# Designing a minibinder for a Capsella rubella MADS-box protein

The surface this binder covers is an exposed β-strand edge and the helices beside it, a mix of hydrophobic side chains, charged groups and open backbone. It belongs to the target, a MADS-box domain-containing protein from Capsella rubella. Every structure and outcome here comes from computer prediction, and none from a laboratory measurement.

Target sequence: MAPRQKREIKFIENERSRLSTFRRRQCSIFKKADELSKIPDVEVCVLLVSPTNISYTFGKPSLINNVERNLMKELEQLEMHEELLRKRNQEELEKSKMLEKVELEDLVAFKEKLEALRADRKRRHEEMKASATLLMLSEETENKKMKIEADPREKYELQPRIPRNYVE

Starting binder, 69 residues: MSKFVKEMRAKVEIGGKEILEIIARQLPDGGIILIIRPSDDFDELSDEEIDEMFKRAKKMIKKMKKMLQ

This is the structural model for those sequences.
């Protein structure tokens, strides 16, 4: 008596060999299904799909039609459910991309503000050096002459403009 | 749109791999429909495994009749 084949089974590599194996198993299953259908008040329906996508069925035609219709409906519902999940995942991905874009735009805007502030501080520092030099020269000539009123920067602060919508 | 009162499902696994699914459905008149759906690995079934599958199907039928009383 030969030992049973291991469950770790050779892959059936060609379609013809797989089809031949399928037909042998189909015969065995339909024979057993017929035996089981002889139980009182029991009707057996078997649906097999071959490697070539051909359906083989056992059972009363009306019963098979009902089962096939219900399986088609279940498949349709699963496909609709999968499509809804894909759309929801895509919508979540698009929201995540939108949030990242807004965050990046905010960071870029903030970086530009900081660079403008640095440039303004540097410019003001150079202007203060120049004004201090002029003031020192002006003080040296005040022994001979009045100071010049042409040069105060009284309203120019070091801080940047506050946006108009800051209220609190 | 199948009209059935109750459904039981059982999976037959060998080595953690599902080989087939057995579905028992009770109709409103008390009859039981048995549906057997082999997986893609159905061609790996031996005659012994087919026999065991149908023994399980009989047990499901007996359970379903009892549960519906």

The binder's third strand pairs with the target strand around E43 and C45, while the following loop and helix lie against the target helix carrying R25, I29 and L36. Each candidate is made from the working design, the best so far, and compared with it. Mutations always refer to the binder.

## I36V

Problem: Binder I36, in the pairing strand, touches target V46 and forms a backbone hydrogen bond with C45. What does the shorter valine do?

Solution: I36V is predicted to be harmless but no better, and is not kept. The pose shifts, with valine touching target V46 and L48 and its backbone bonding to L47. Both side chains are β-branched and suit a strand, which may explain the tie.

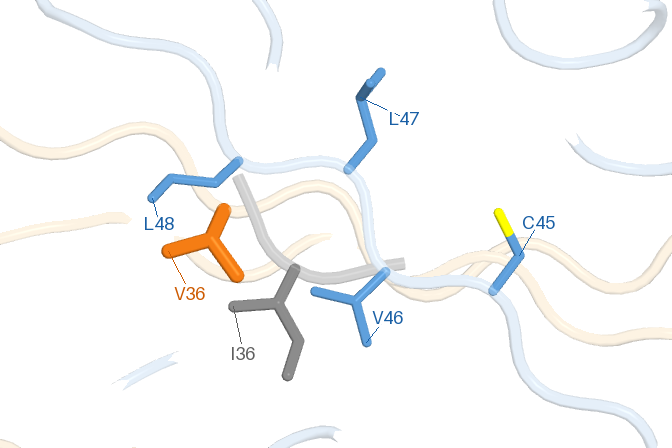
I36V beside target C45, V46, L47 and L48, with the old side chain gray, the new one orange and target residues blue. Only one of the repeated predictions is pictured each time, with dashes for its possible hydrogen bonds; the discussion ignores those that don't recur across predictions.

## M53V

Problem: Binder M53, in the helix, has no consistent contact with the target. Does valine change anything?

Solution: The prediction is about level, so methionine stays. Valine makes no lasting contact either. Elsewhere, binder I36 gains a backbone bond to target L47 and binder D47 a salt bridge to target R25, without a net benefit.

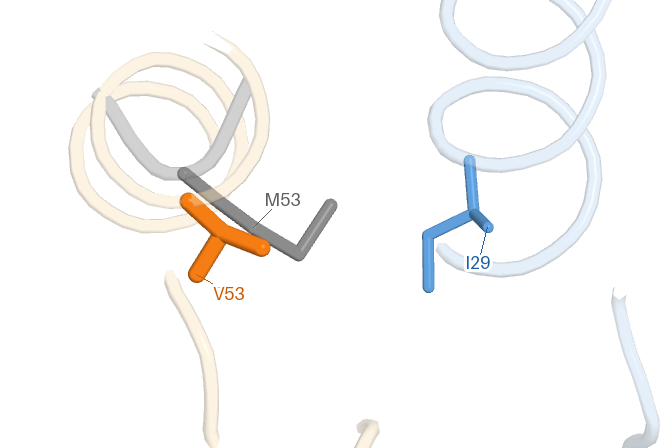
M53V near target I29.

## D47E

Problem: Binder D47, early in the helix, only grazes target S28. What happens with an acid one carbon longer?

Solution: D47E outperforms the working design in silico and is adopted. In a shifted pose, glutamate forms a salt bridge with target R25 and a hydrogen bond with S28, and binder I50 also meets that arginine. The extra reach probably lets one side chain serve both polar partners.

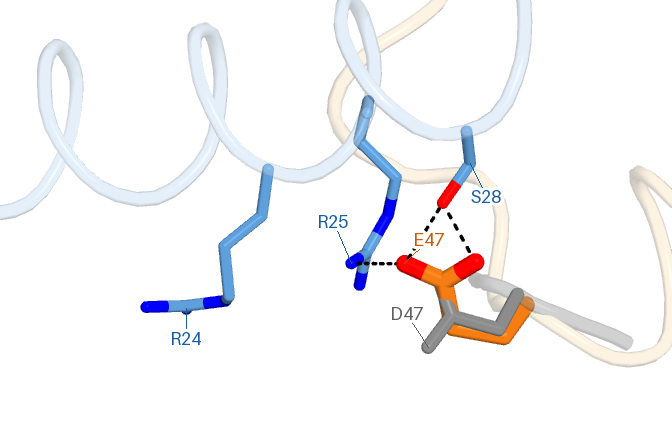
D47E with target R24, R25 and S28, the old binder overlaid on the new pose.

## F42G

Problem: Binder F42, in the loop, rests against target F22, R25, I29 and L48. What if glycine removes the side chain?

Solution: F42G comes out roughly even in the prediction and is not kept. The pose moves and the position loses its regular contacts. The ring appears dispensable, perhaps because a more flexible loop offsets the lost packing.

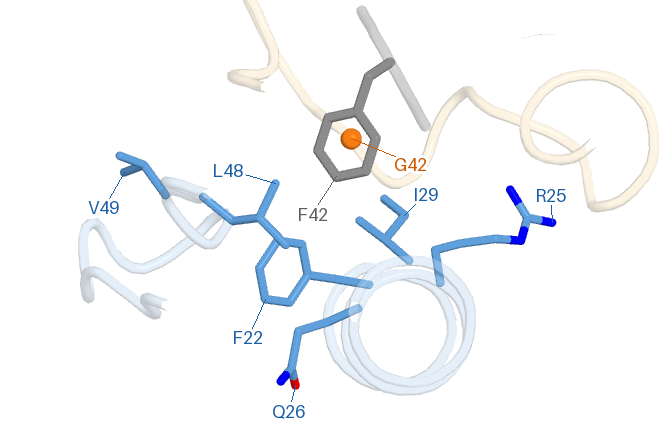
F42G facing target F22, R25, I29 and L48.

## F54L

Problem: Binder F54, in the helix, nestles among target I29, K32, A33 and L36. How does leucine fare?

Solution: F54L is a poorer predicted binder and is dropped. The model cannot place it reliably, so its contacts are unknown. Leucine is hydrophobic too, but may be too small to cover this patch as the ring does.

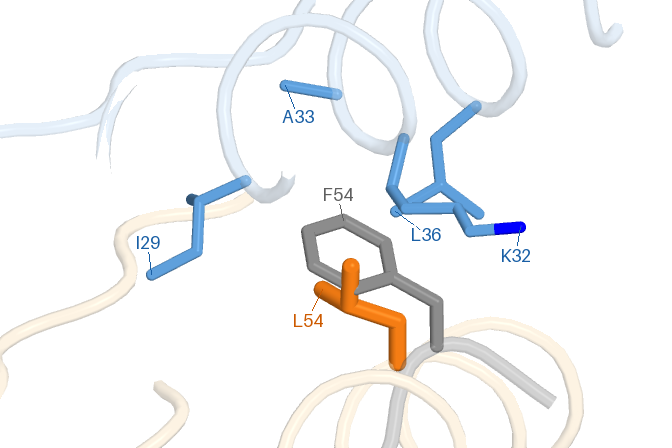
F54L with target I29, K32, A33 and L36.

## R9Y

Problem: Binder R9, in the first strand, makes no sustained target contact. What follows from a tyrosine here?

Solution: R9Y is a large predicted loss, with no trustworthy pose, and arginine stays. Interface contacts do not explain this, though R9 might support the binder's own fold.

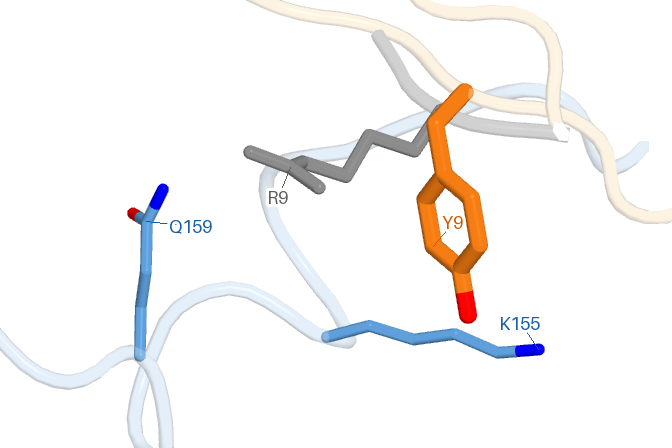
R9Y overlaid on the earlier design's pose, with target K155 and Q159.

## F42L

Problem: Binder F42 still lies against target F22, R25, I29 and L48. How does leucine compare?

Solution: F42L comes out ahead in the prediction and joins E47 in the working design. Leucine retains target F22, R25 and I29, though not L48. Binder D41 gains a salt bridge to target R18, and binder D43 settles against R18 and T21. Since glycine merely ties, a medium side chain may offer useful packing while leaving the loop room to adjust.

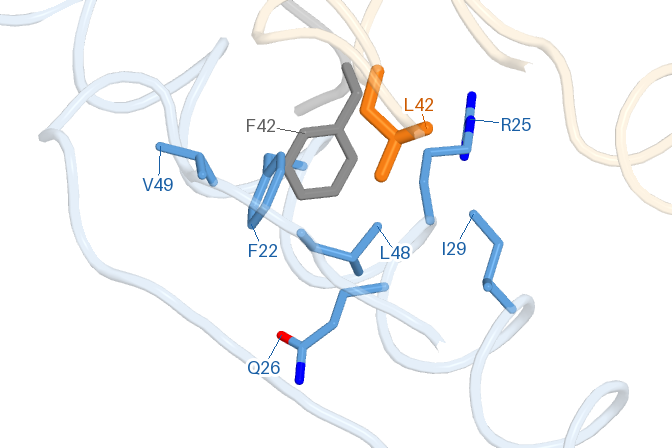
F42L among target F22, R25, I29 and L48.

## E47D

Problem: Binder E47 leans on target R25, pairs with its charge and hydrogen-bonds to S28. What does returning to aspartate do?

Solution: E47D underperforms in silico, so glutamate remains. Aspartate keeps the salt bridge but loses the packing and the bond to target S28. This suggests that length matters as well as charge.

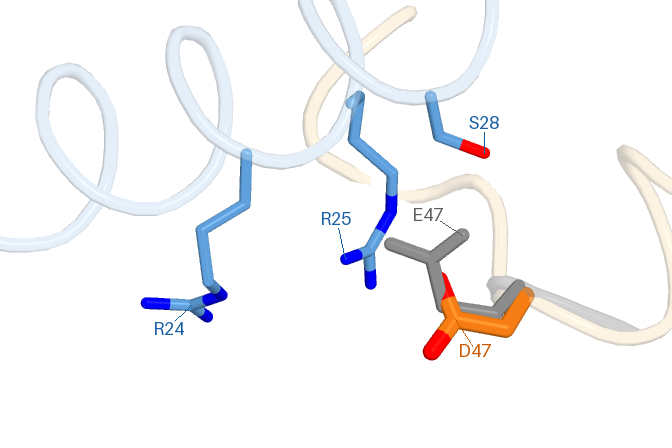
E47D beside target R24, R25 and S28.

## F54E

Problem: Binder F54 covers target I29, A33 and L36 and also touches the positively charged K32. What is the effect of glutamate?

Solution: F54E falls far behind in the prediction and is discarded, with no dependable pose. Burying a charge against a mostly nonpolar patch probably costs more than pairing with the lysine could return.

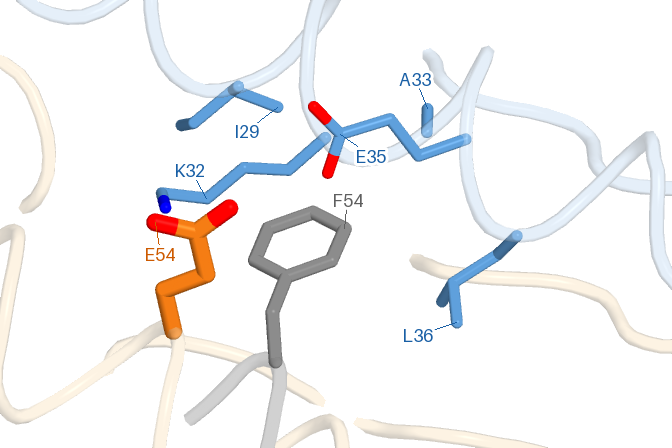
F54E overlaid on the earlier design's pose, with target I29, K32, A33 and L36.

## I33W, I35V, L42K and D51W

Problem: Binder I33 touches target L63, and binder I35 touches V67. Binder L42 meets target F22, R25 and I29, while binder D51 forms a salt bridge with K32. What happens when they become tryptophan, valine, lysine and tryptophan, respectively?

Solution: The set is predicted to be very harmful and is left out. Its placement is uncertain, and no single mutation can be blamed. Crowding at the strand, a positive charge near target R25 and a lost salt bridge could all contribute.

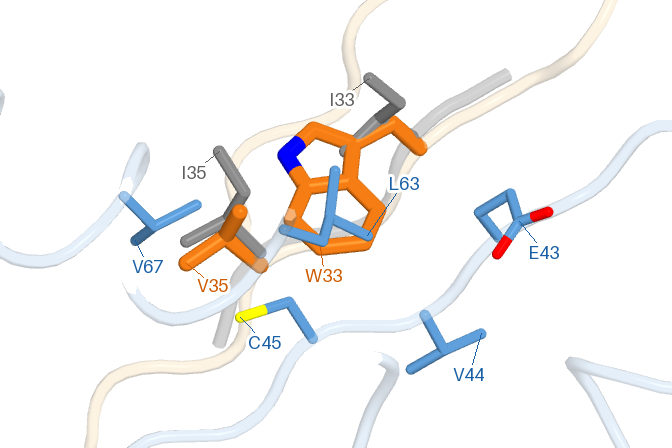
I33W and I35V overlaid on the earlier design's pose, with target E43, C45, L63 and V67.

## L42Y

Problem: Binder L42 sits against target F22, R25 and I29. How does tyrosine do here?

Solution: L42Y is a predicted loss, and leucine stays. The pose shifts and tyrosine touches only target F22. The salt bridge from binder D41 to target R18 disappears, as does the packing of binder D43 against target T21 and of binder E47 against target R25. A site that tolerates glycine and favors leucine over phenylalanine probably has little room for a ring with an added hydroxyl.

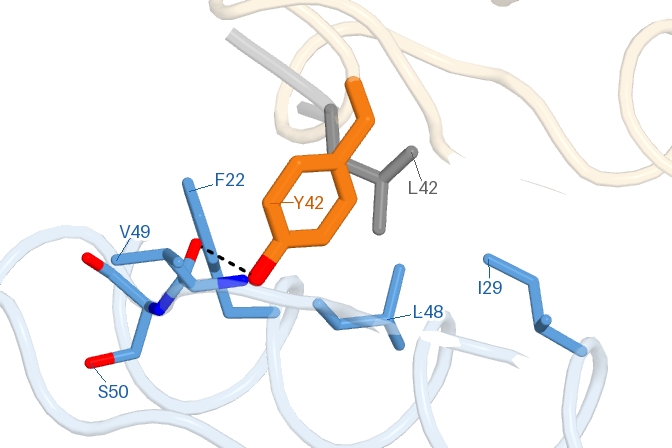
L42Y with target F22, I29 and L48, the old binder overlaid on the new pose.

## I36V alongside L42 and E47

Problem: Binder I36 now has backbone bonds to target C45 and L47, and touches V46. What does valine do in this setting?

Solution: This time I36V is predicted to be helpful and is carried forward. Valine makes the same contacts, and binder R37 loses touch with target L71, so the contacts do not account for the gain. Given the earlier tie, its value seems to depend on the rest of the binder.

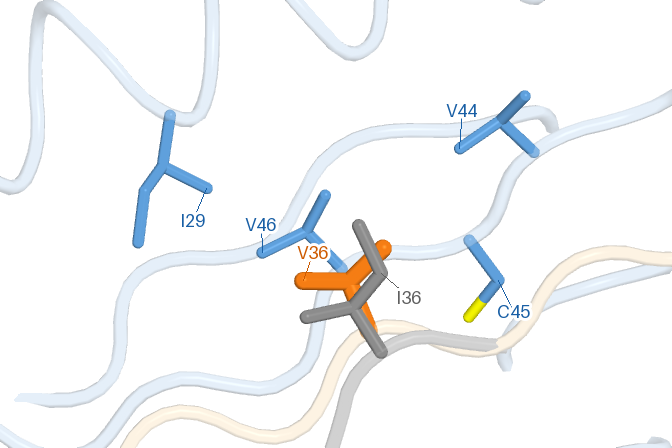
I36V near target I29, V44, C45 and V46.

## G31K, I32V, P38S and D43E

Problem: In the pairing strand, binder G31 brushes target D41, binder I32 bonds through its backbone to target D41 and E43, and binder P38 touches target I29, V46 and L48. In the loop, binder D43 forms a salt bridge with target R18 and also touches T21 and F22. How do lysine, valine, serine and glutamate, respectively, fare together?

Solution: This candidate is a better predicted binder and becomes the working design. Binder K31 forms a salt bridge with target E43, and V32 preserves the backbone bonds. Binder S38 stays against target L48 and hydrogen-bonds to the backbone of L47 and V49. Binder E43 holds on to target R18 and T21.

Nearby, binder D40 trades a hydrogen bond to target R18 for contact with V49, and binder L42 reaches target L48. Serine has the backbone NH that proline lacks, so it may extend the strand pairing, but no mutation can be credited alone.

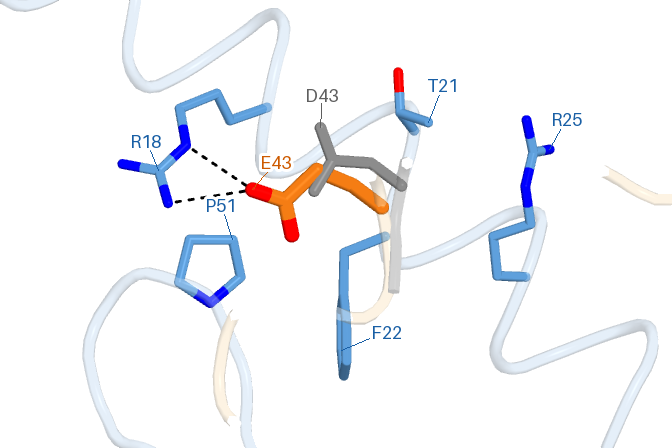
D43E with target R18, T21 and F22.

## D40P

Problem: Binder D40, in the loop, touches target V49. What does a rigid, uncharged proline do?

Solution: D40P makes little difference in silico and is not kept. Proline still touches target V49, so the charge seems unnecessary. Meanwhile, target E74 switches its salt bridge from binder R25 to binder R37.

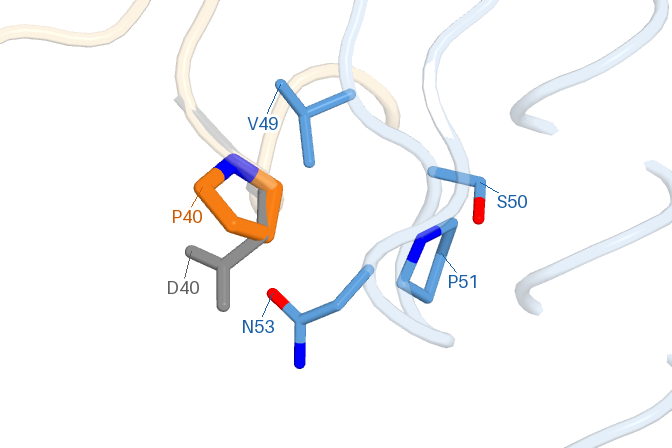
D40P near target V49, S50, P51 and N53.

## D40N

Problem: With binder D40 still against target V49, how does its neutral counterpart asparagine compare?

Solution: The predicted result is a tie, and aspartate stays. Asparagine retains the contact and adds a hydrogen bond to target N53. That bond may do little more than replace one to water.

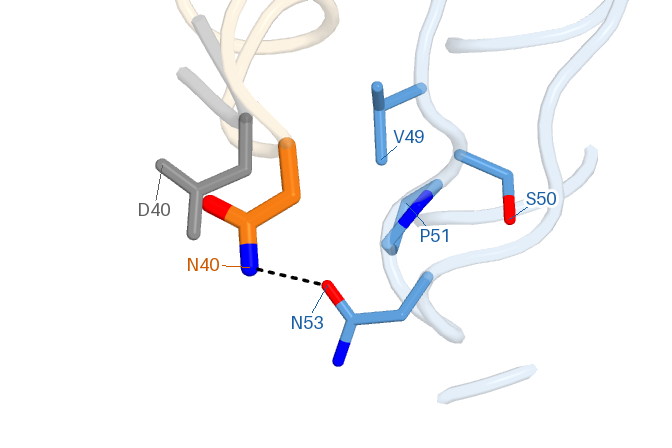
D40N near target V49, S50, P51 and N53.

## I33D, L34F, I35T and E47A

Problem: Binder I33 touches target E43 and L63. Binder L34 meets target V44 and bonds to the backbone of E43 and C45, and binder I35 touches target V67. Binder E47 engages target R25 and S28. What comes of aspartate, phenylalanine, threonine and alanine in their respective places?

Solution: The candidate underperforms badly in silico, gives no reliable pose and is set aside. Polar groups facing hydrophobic target residues, added bulk at 34 and the loss of glutamate's bonds are all plausible causes, which this combination cannot separate.

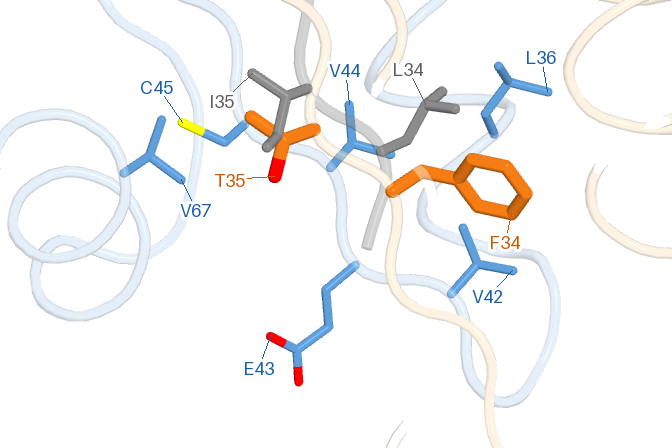
L34F and I35T overlaid on the earlier design's pose, with target V42, E43, V44, C45 and V67.

## What this target wants from a binder

The best design carries G31K, I32V, I36V, P38S, F42L, D43E and D47E. It comes out far ahead of the start in the prediction, with a confidently modelled interface.

Final binder: MSKFVKEMRAKVEIGGKEILEIIARQLPDGKVILIVRSSDDLEELSEEEIDEMFKRAKKMIKKMKKMLQ

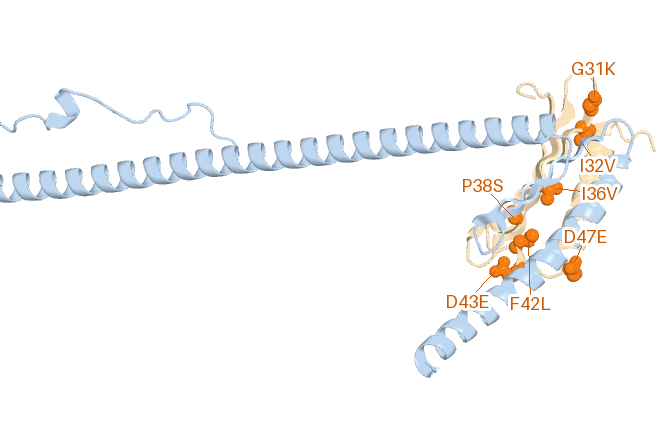
The final complex, with the target pale blue, the binder pale orange and side chains that differ from the start as orange spheres.

The predictions favor a binder strand whose residues 32, 34, 36 and 38 pair with the target backbone from D41 to V49. Binder I33, L34, I35 and V36 supply aliphatic side chains for target L63, V44, V67 and V46, respectively, although only position 36 is tested alone. Binder K31, S38 and E43 fit their polar partners, but are supported only as part of a group.

Against the target helix, the predictions favor phenylalanine at binder 54 for the patch around I29 and L36, leucine at binder 42 beside F22, and glutamate at binder 47 to reach both R25 and S28. Binder positions 40 and 53 tolerate the substitutions tried.

They argue against a smaller or charged residue at binder 54, tyrosine at 42, a shorter acid at 47, and combinations that put bulky or polar groups at 33 to 35. They also disfavor tyrosine in place of binder R9, despite that arginine's lack of lasting contact with the target.